# Design review: a nanobody against Neorickettsia thymidylate kinase

Target, thymidylate kinase from Neorickettsia: MFIVLEGIDGSGKSTQVKLLSKFLAKDGYPCVLTREPGGTSFAESLRSMILHDPIDPMARLLLIVSARVDHYNKVILPALKEGKVVVCDRFIYSTLAYQGYGDKIDLQTILDLHRLSGCLVEPDLTLLLLGSGHKKLGRDNFERMPREYLSNVCMGYEKIARMYPNIHVIKCMGVGRTSEEIVKIVQGKISEKQTSSCR

Starting nanobody, numbered sequentially along the chain: QVQLQESGGGLVQAGGSLRLSCAASGNTSIIDIMGWYRQAPGKEREFVAGIYESRIKYADSVKGRFTISRDNAKNTVYLQMNSLKPEDTAVYYCAAESLRSFPPYWGQGTQVTVSS

The predicted pose of the binder on its target:
């Protein structure tokens, strides 16, 4: 089972990744915890350049896809074939949000790059952590204005969530309540797959 | 640039069915996502169902009872509502979205009333 956590920095994502991993271990599920960009020696060597270097947006996209191909083939796919649960901190929907809506790269170009490189993979479950999802068809003006780039990424995530059925939007309700909601969704998904595996 | 016209609302008994339609006109080539939202009195507008290419998404409260479909030749989206409950009473809004721009285009809304 391939589970991805998504959201902007500061959304509490890393805390929820740890809590979910702890829950899965407690319930006896073999689990691989990983992240992107990263997860292999090669992909980790690219991470600093992807996140911090002032490079062309298309060049950054190609580095991200390169890292993802290596990570998927060496870590994610093997773990899934062994029947393990993979919990991944960011995947393709991060690239659609940041490179697509943030950097204004055409979404079909991003998807085509993933298809041609063999890593256009839909997770079984994506948990998208958003601050306030119930009214995000437009943006409220806050006392401190968010940056235009970050605003575009957040609105982009909201639109992506309407595009892909595997995405569950999680409203941040404090660490404990958010974790309970995530666990409920994951338990429901595990039950569905166990019921369906009789074929 | 895009106009949306809803139809098919009305009054129905609990357990009954209705079919909503939303016809898009104007610059329809920019529409990528179509869907339905609803707003009950005193409540916020909430997502009901959406369609993007071959992908369909439903709100949990309507799964198994409602079916969204699209006729691309007519630029029309439908919402088949079965096993209706009084809790489904709301104004239903059609929405159309472009991948490239915000905010969505909205219809005028159509009233659905489910009596017990």

All structures and effects on binding described here were predicted by a model, and none was measured in a laboratory.

## 1. R55W

Once R55W was in the sequence, predicted affinity was far lower than for the starting design, which remained the parent. In that design, R55 in the binder's CDR2 formed a salt bridge with target E122 and lay against target Y164 and P165. The candidate could not be placed reliably on the target. Tryptophan offers a broad surface but no positive charge, so the lost ion pair and the rigid added bulk were both plausible causes.

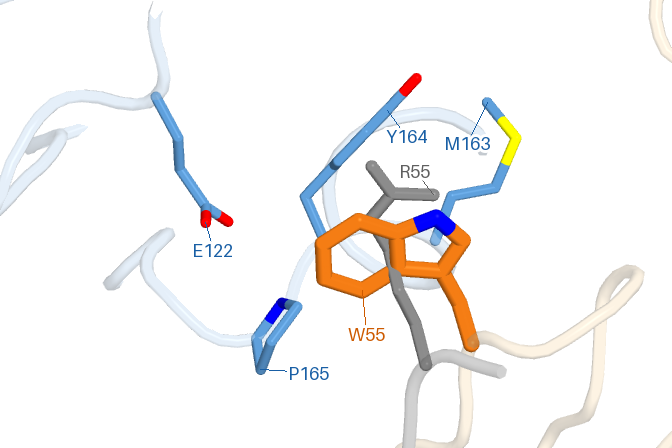
R55W, with the old side chain in gray, the new one in orange, and target E122, M163, Y164 and P165 in blue. Throughout, dashed lines are the polar contacts of just the one model drawn; the text goes by what most predictions agree on, which may be fewer bonds.

## 2. Y52R and S101T

Predicted affinity for the candidate carrying Y52R and S101T went down sharply, and the parent was kept. Binder Y52, in CDR2, had rested on target M163, while binder S101, in CDR3, had made a backbone hydrogen bond to target K159. No dependable complex emerged with the new residues. Arginine may have been a poor partner for a nonpolar methionine, or the branched threonine may have disturbed the loop, but the pairing left these possibilities unresolved.

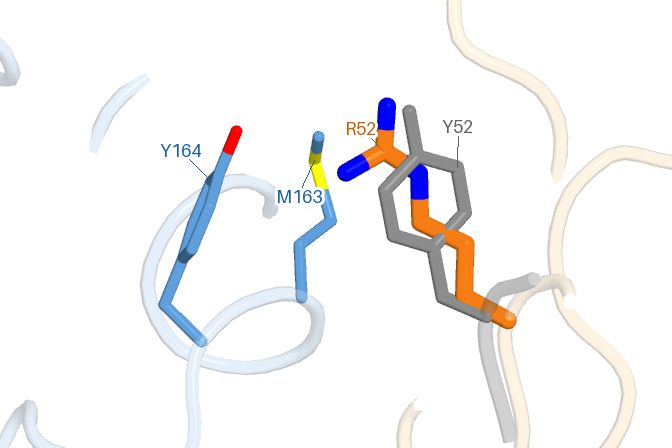
Y52R laid onto the parent's pose, beside target M163 and Y164.

## 3. K57F

Modelled binding to the target, given K57F, dropped steeply, so the change was discarded. The lysine, in the binder's CDR2, had hydrogen-bonded to the backbone of target A161 and I167. An amino group on a flexible chain is well suited to reaching exposed carbonyl oxygens, whereas a phenyl ring cannot donate such bonds. That loss may explain why the model found no convincing way to dock the candidate.

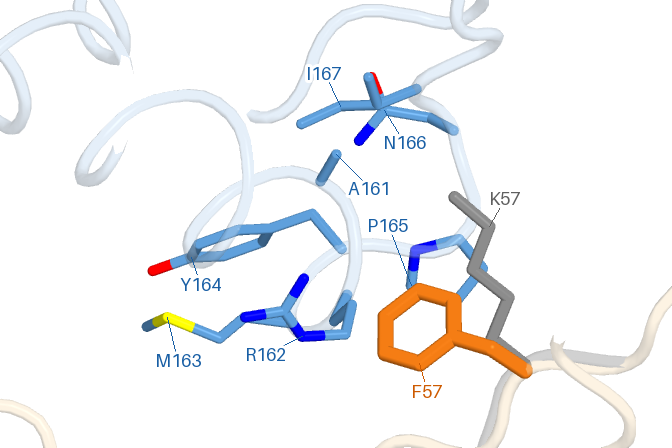
K57F superimposed on the parent's pose, with the target stretch from A161 to I167.

## 4. F102W

The F102W candidate brought a gain in predicted affinity and became the parent. In the binder's CDR3, F102 had leaned against target M155 and K159. Tryptophan kept those contacts and also reached target Y101, while binder R100 picked up a contact with target L107. The larger ring probably covered more of the nonpolar surface offered by the methionine, the tyrosine and the hydrocarbon stem of the lysine.

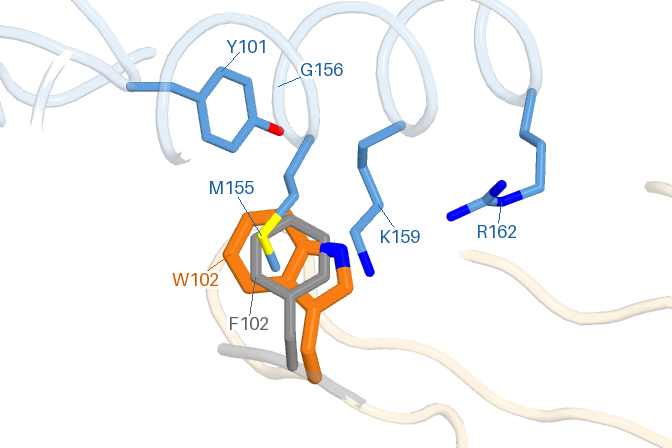
F102W among target Y101, M155, G156, K159 and R162.

## 5. I33V and R100K

With I33V and R100K in the sequence, expected affinity was much lower than for the F102W parent, and neither change was kept. Binder I33, in CDR1, had touched target K159 and M163. Binder R100, in CDR3, had hydrogen-bonded to the backbone of target G100 and I105 and lain along target K104 and L107. The candidate's position on the target was uncertain. Both changes looked conservative, but valine has less reach than isoleucine, and lysine lacks arginine's spread of hydrogen-bond donors, so either could have mattered.

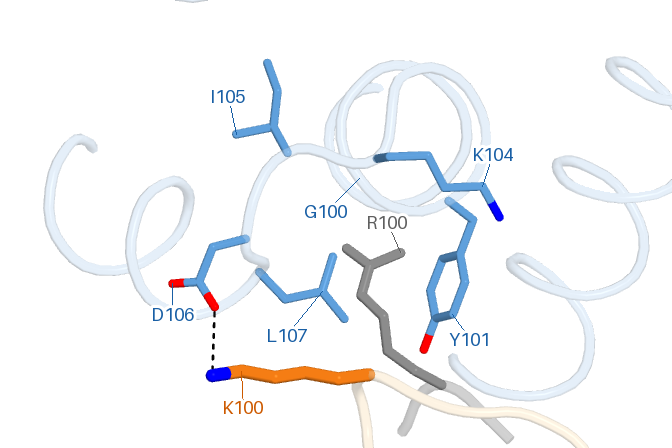
R100K near target G100, K104, I105 and L107.

## 6. S101D and W102V

Predicted affinity for the combination of S101D and W102V fell a long way, leaving the parent in place. Binder S101 had supplied a backbone hydrogen bond to target K159, and binder W102 had covered target Y101, M155 and K159. The model did not settle on a trustworthy arrangement for this candidate. Valine seemed too small to replace an indole across that patch, although the neighbouring aspartate also introduced a charge, and this comparison could not apportion the loss.

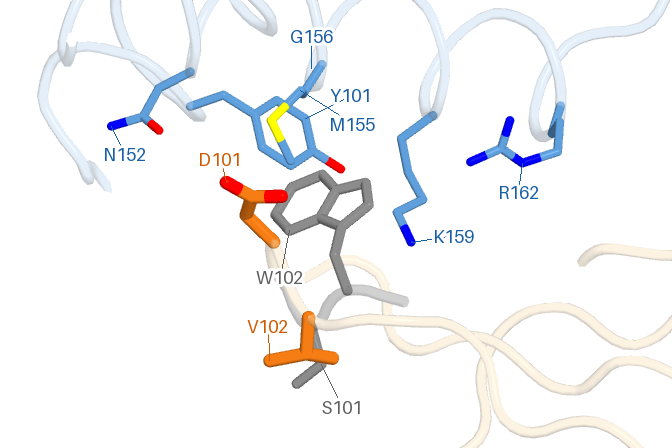
W102V and S101D laid onto the parent's pose, near target Y101, M155, G156 and K159.

## 7. R55D

Given R55D, computed binding dropped heavily, and the parent stood. The change put a short acidic side chain where the binder's arginine had paired with target E122 and touched target Y164 and P165. No credible bound structure was obtained. In the parent's geometry, aspartate would have brought negative charge toward the glutamate and offered little surface to the two rings, a likely reason for the decline.

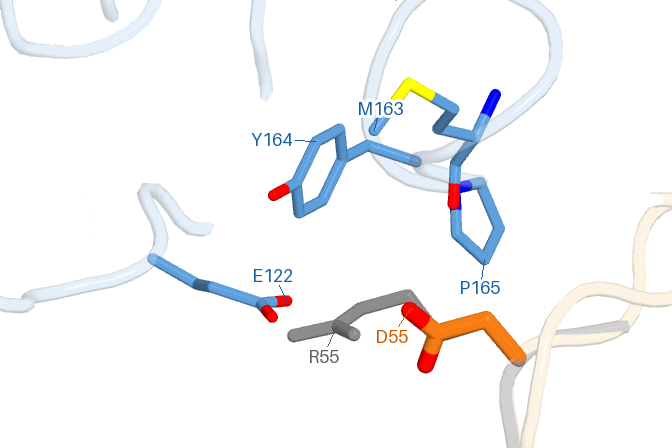
R55D superimposed on the parent's pose, with target E122, Y164 and P165.

## 8. K57V and L99V

The candidate with K57V and L99V showed a large loss of predicted affinity and was set aside. In the parent, binder K57 bonded to the backbone of target A161 and I167 and touched target P165. Binder L99, in CDR3, made a backbone hydrogen bond to target Y101 and nestled against target L107 and M163. The double change left the docking unresolved. It removed a hydrogen-bond donor at one site and shortened a hydrophobic side chain at the other, and either might have been costly.

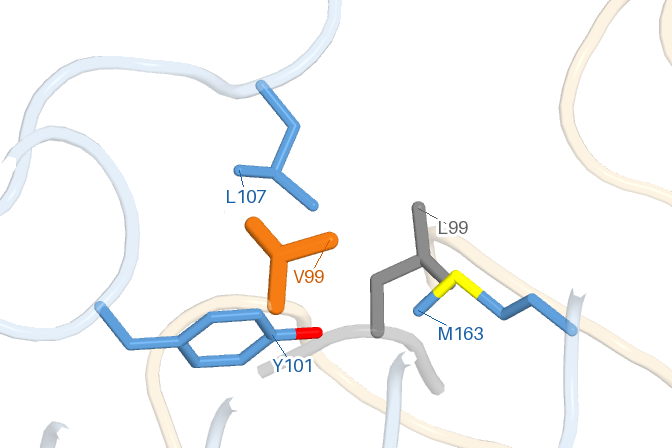
L99V beside target Y101, L107 and M163.

## 9. R55I

Once R55I was introduced, affinity was predicted to be far lower, and the parent was again retained. Isoleucine could in principle have offered nonpolar contact to target Y164 and P165, but it could not replace the salt bridge to target E122, and the model gave no reliable placement. Aromatic, acidic and aliphatic replacements had now all fared badly at binder position 55, suggesting a need for arginine's positive charge, its reach, or both.

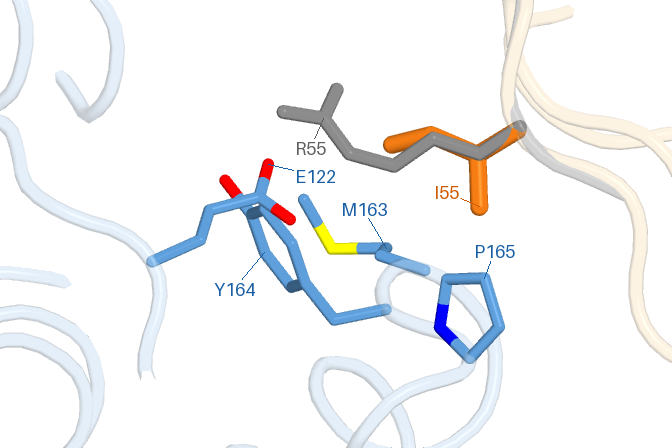
R55I laid onto the parent's pose, next to target E122, Y164 and P165.

## 10. Y52F and L99Q

Predicted affinity for the Y52F and L99Q candidate went down markedly, so neither change was carried forward. Binder F52 still touched target M163, and binder Q99 preserved leucine's backbone hydrogen bond to target Y101 and its contacts with target L107 and M163. Elsewhere, binder R100 lost contact with target L107. These small differences did not explain so large a fall. A polar amide between nonpolar residues may have been unfavorable, but the missing tyrosine hydroxyl could not be ruled out.

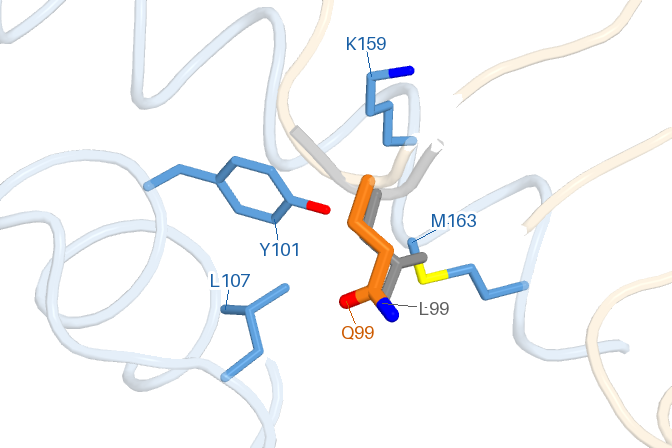
L99Q among target Y101, L107, K159 and M163.

## 11. R100N

Modelled binding, given R100N, rose substantially, and this candidate, which still carried F102W, became the parent. The binder's arginine had bonded to the backbone of target G100 and I105 and lain against target K104 and L107. Asparagine instead sat against target D106, hydrogen-bonding to it and to the backbone of target L107. A compact amide that can both donate and accept hydrogen bonds may have fitted this loop better than a long cation beside target K104.

Contacts also shifted farther away. Binder framework residue F47 and binder K57 gained contact with target R162, and binder Y52 reached target Y164. Binder E97 lost its packing against target R162, as did binder L99 against target M163. Part of the benefit may therefore have come from a reseating of the whole interface.

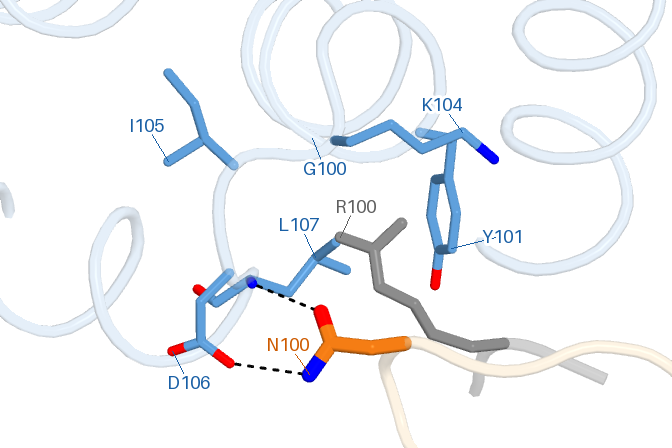
R100N beside target G100, K104, I105, D106 and L107.

## 12. Y52L

The Y52L candidate suffered a large loss in predicted affinity against the new parent and was not kept. Binder Y52 had spanned target M163 and Y164, whereas leucine reached only M163. Binder L99 regained its contact with target M163, but this evidently did not compensate. Nonpolar character alone seemed insufficient at position 52, where tyrosine's length and flat ring probably helped it cover both target residues.

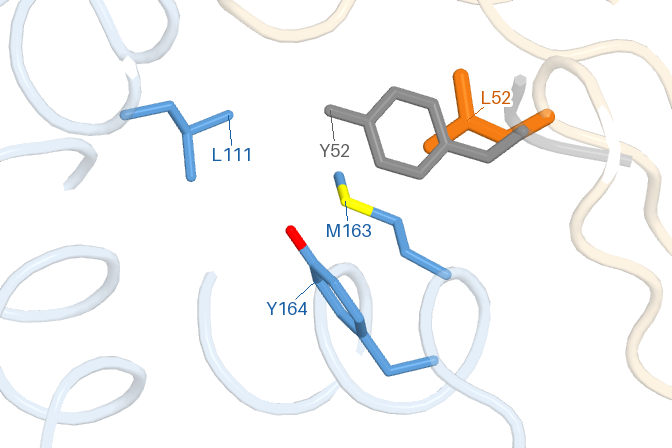
Y52L with target L111, M163 and Y164.

## 13. S98H and W102F

Once S98H and W102F were in the sequence, predicted affinity was higher, and the candidate took over as the parent. In CDR3, binder H98 kept the serine's backbone hydrogen bond to target K159. Binder W102 had by now been touching only target M155 and K159, while the restored phenylalanine contacted those residues as well as target Y101 and G156. Binder L99 also recovered its contact with target M163.

Tryptophan had been preferred while arginine occupied binder position 100, so the better ring size may have depended on how the loop was seated. Neither change was made alone in this parent, however, and the gain could be credited only to the pair.

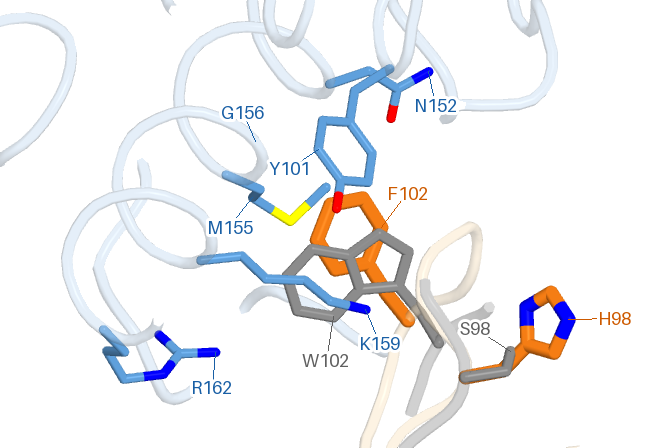
W102F and S98H near target Y101, M155, G156 and K159.

## 14. S101D

Predicted affinity for the S101D candidate stayed about the same, and the parent kept its serine. Aspartate at binder position 101 preserved the backbone hydrogen bond to target K159 but formed no salt bridge with it. A main-chain contact can survive a new side chain, which probably explained the tolerance. The result also pointed to W102V as the likelier source of the loss in candidate 6, although the parents differed.

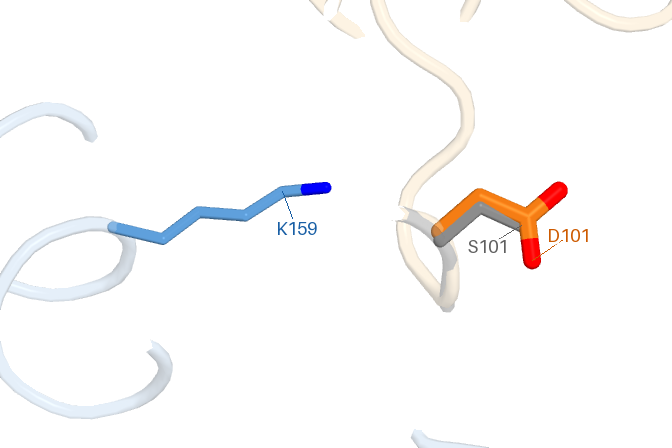
S101D next to target K159.

## 15. K57V

Computed binding, given K57V alone, dropped sharply, and the parent was unchanged. Binder K57 had been hydrogen-bonding to the backbone of target A161, Y164 and I167 while lying against target R162 and P165. With valine, the model could not position the binder with any certainty. As with phenylalanine, the likely cause was the missing amino group. This change might therefore have been enough to account for candidate 8, leaving the effect of L99V unknown.

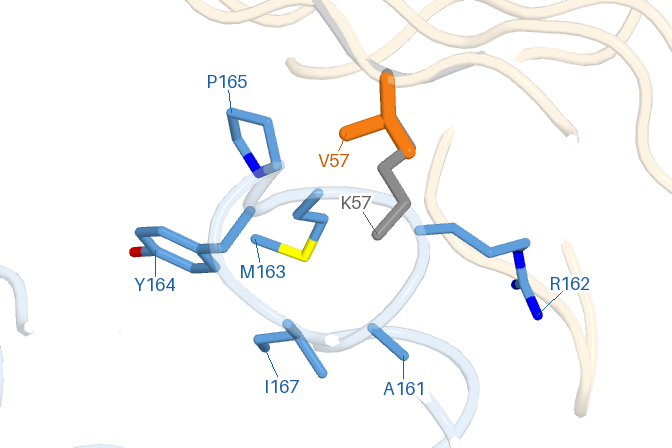
K57V superimposed on the parent's pose, with target A161, R162, Y164, P165 and I167.

## The best design and what the target favors

Candidate 13 was the best design overall, with a confidently modelled interface and far higher predicted affinity than the starting nanobody. It differed from the start only by S98H and R100N, since position 102 had returned to phenylalanine.

Final sequence: QVQLQESGGGLVQAGGSLRLSCAASGNTSIIDIMGWYRQAPGKEREFVAGIYESRIKYADSVKGRFTISRDNAKNTVYLQMNSLKPEDTAVYYCAAEHLNSFPPYWGQGTQVTVSS

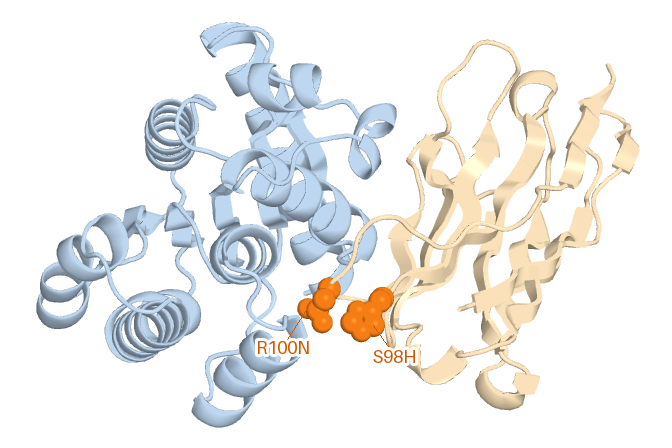
The final complex, with the target in pale blue, the binder in pale orange and the changed side chains, S98H and R100N, as orange spheres.

In CDR2, the predictions favored arginine at binder position 55 to pair with target E122, lysine at 57 to bond to the target backbone at A161, Y164 and I167, and tyrosine at 52 across target M163 and Y164. Every candidate that altered one of these was predicted to bind far more weakly.

In CDR3, they favored asparagine at binder position 100, against target D106 and L107, and an aromatic ring at 102, over target Y101, M155, G156 and K159. Phenylalanine paired with binder H98 did best once the asparagine was present. Binder residues 98, 99 and 101 held target K159 through backbone hydrogen bonds, and 101 accepted either serine or aspartate.

Binder L99 met target L107 and M163, and binder I33 also touched M163. Keeping both was the safer reading, though neither was changed alone. Binder E97 formed salt bridges with target K159 and R162, and framework residues Y37 and F47 also engaged R162, but these positions were never varied.

The predictions argued against removing the basic side chains at binder positions 55 and 57, replacing the tyrosine at 52 with leucine, keeping a long cation at 100 and, less certainly, shrinking 102 to a small aliphatic residue.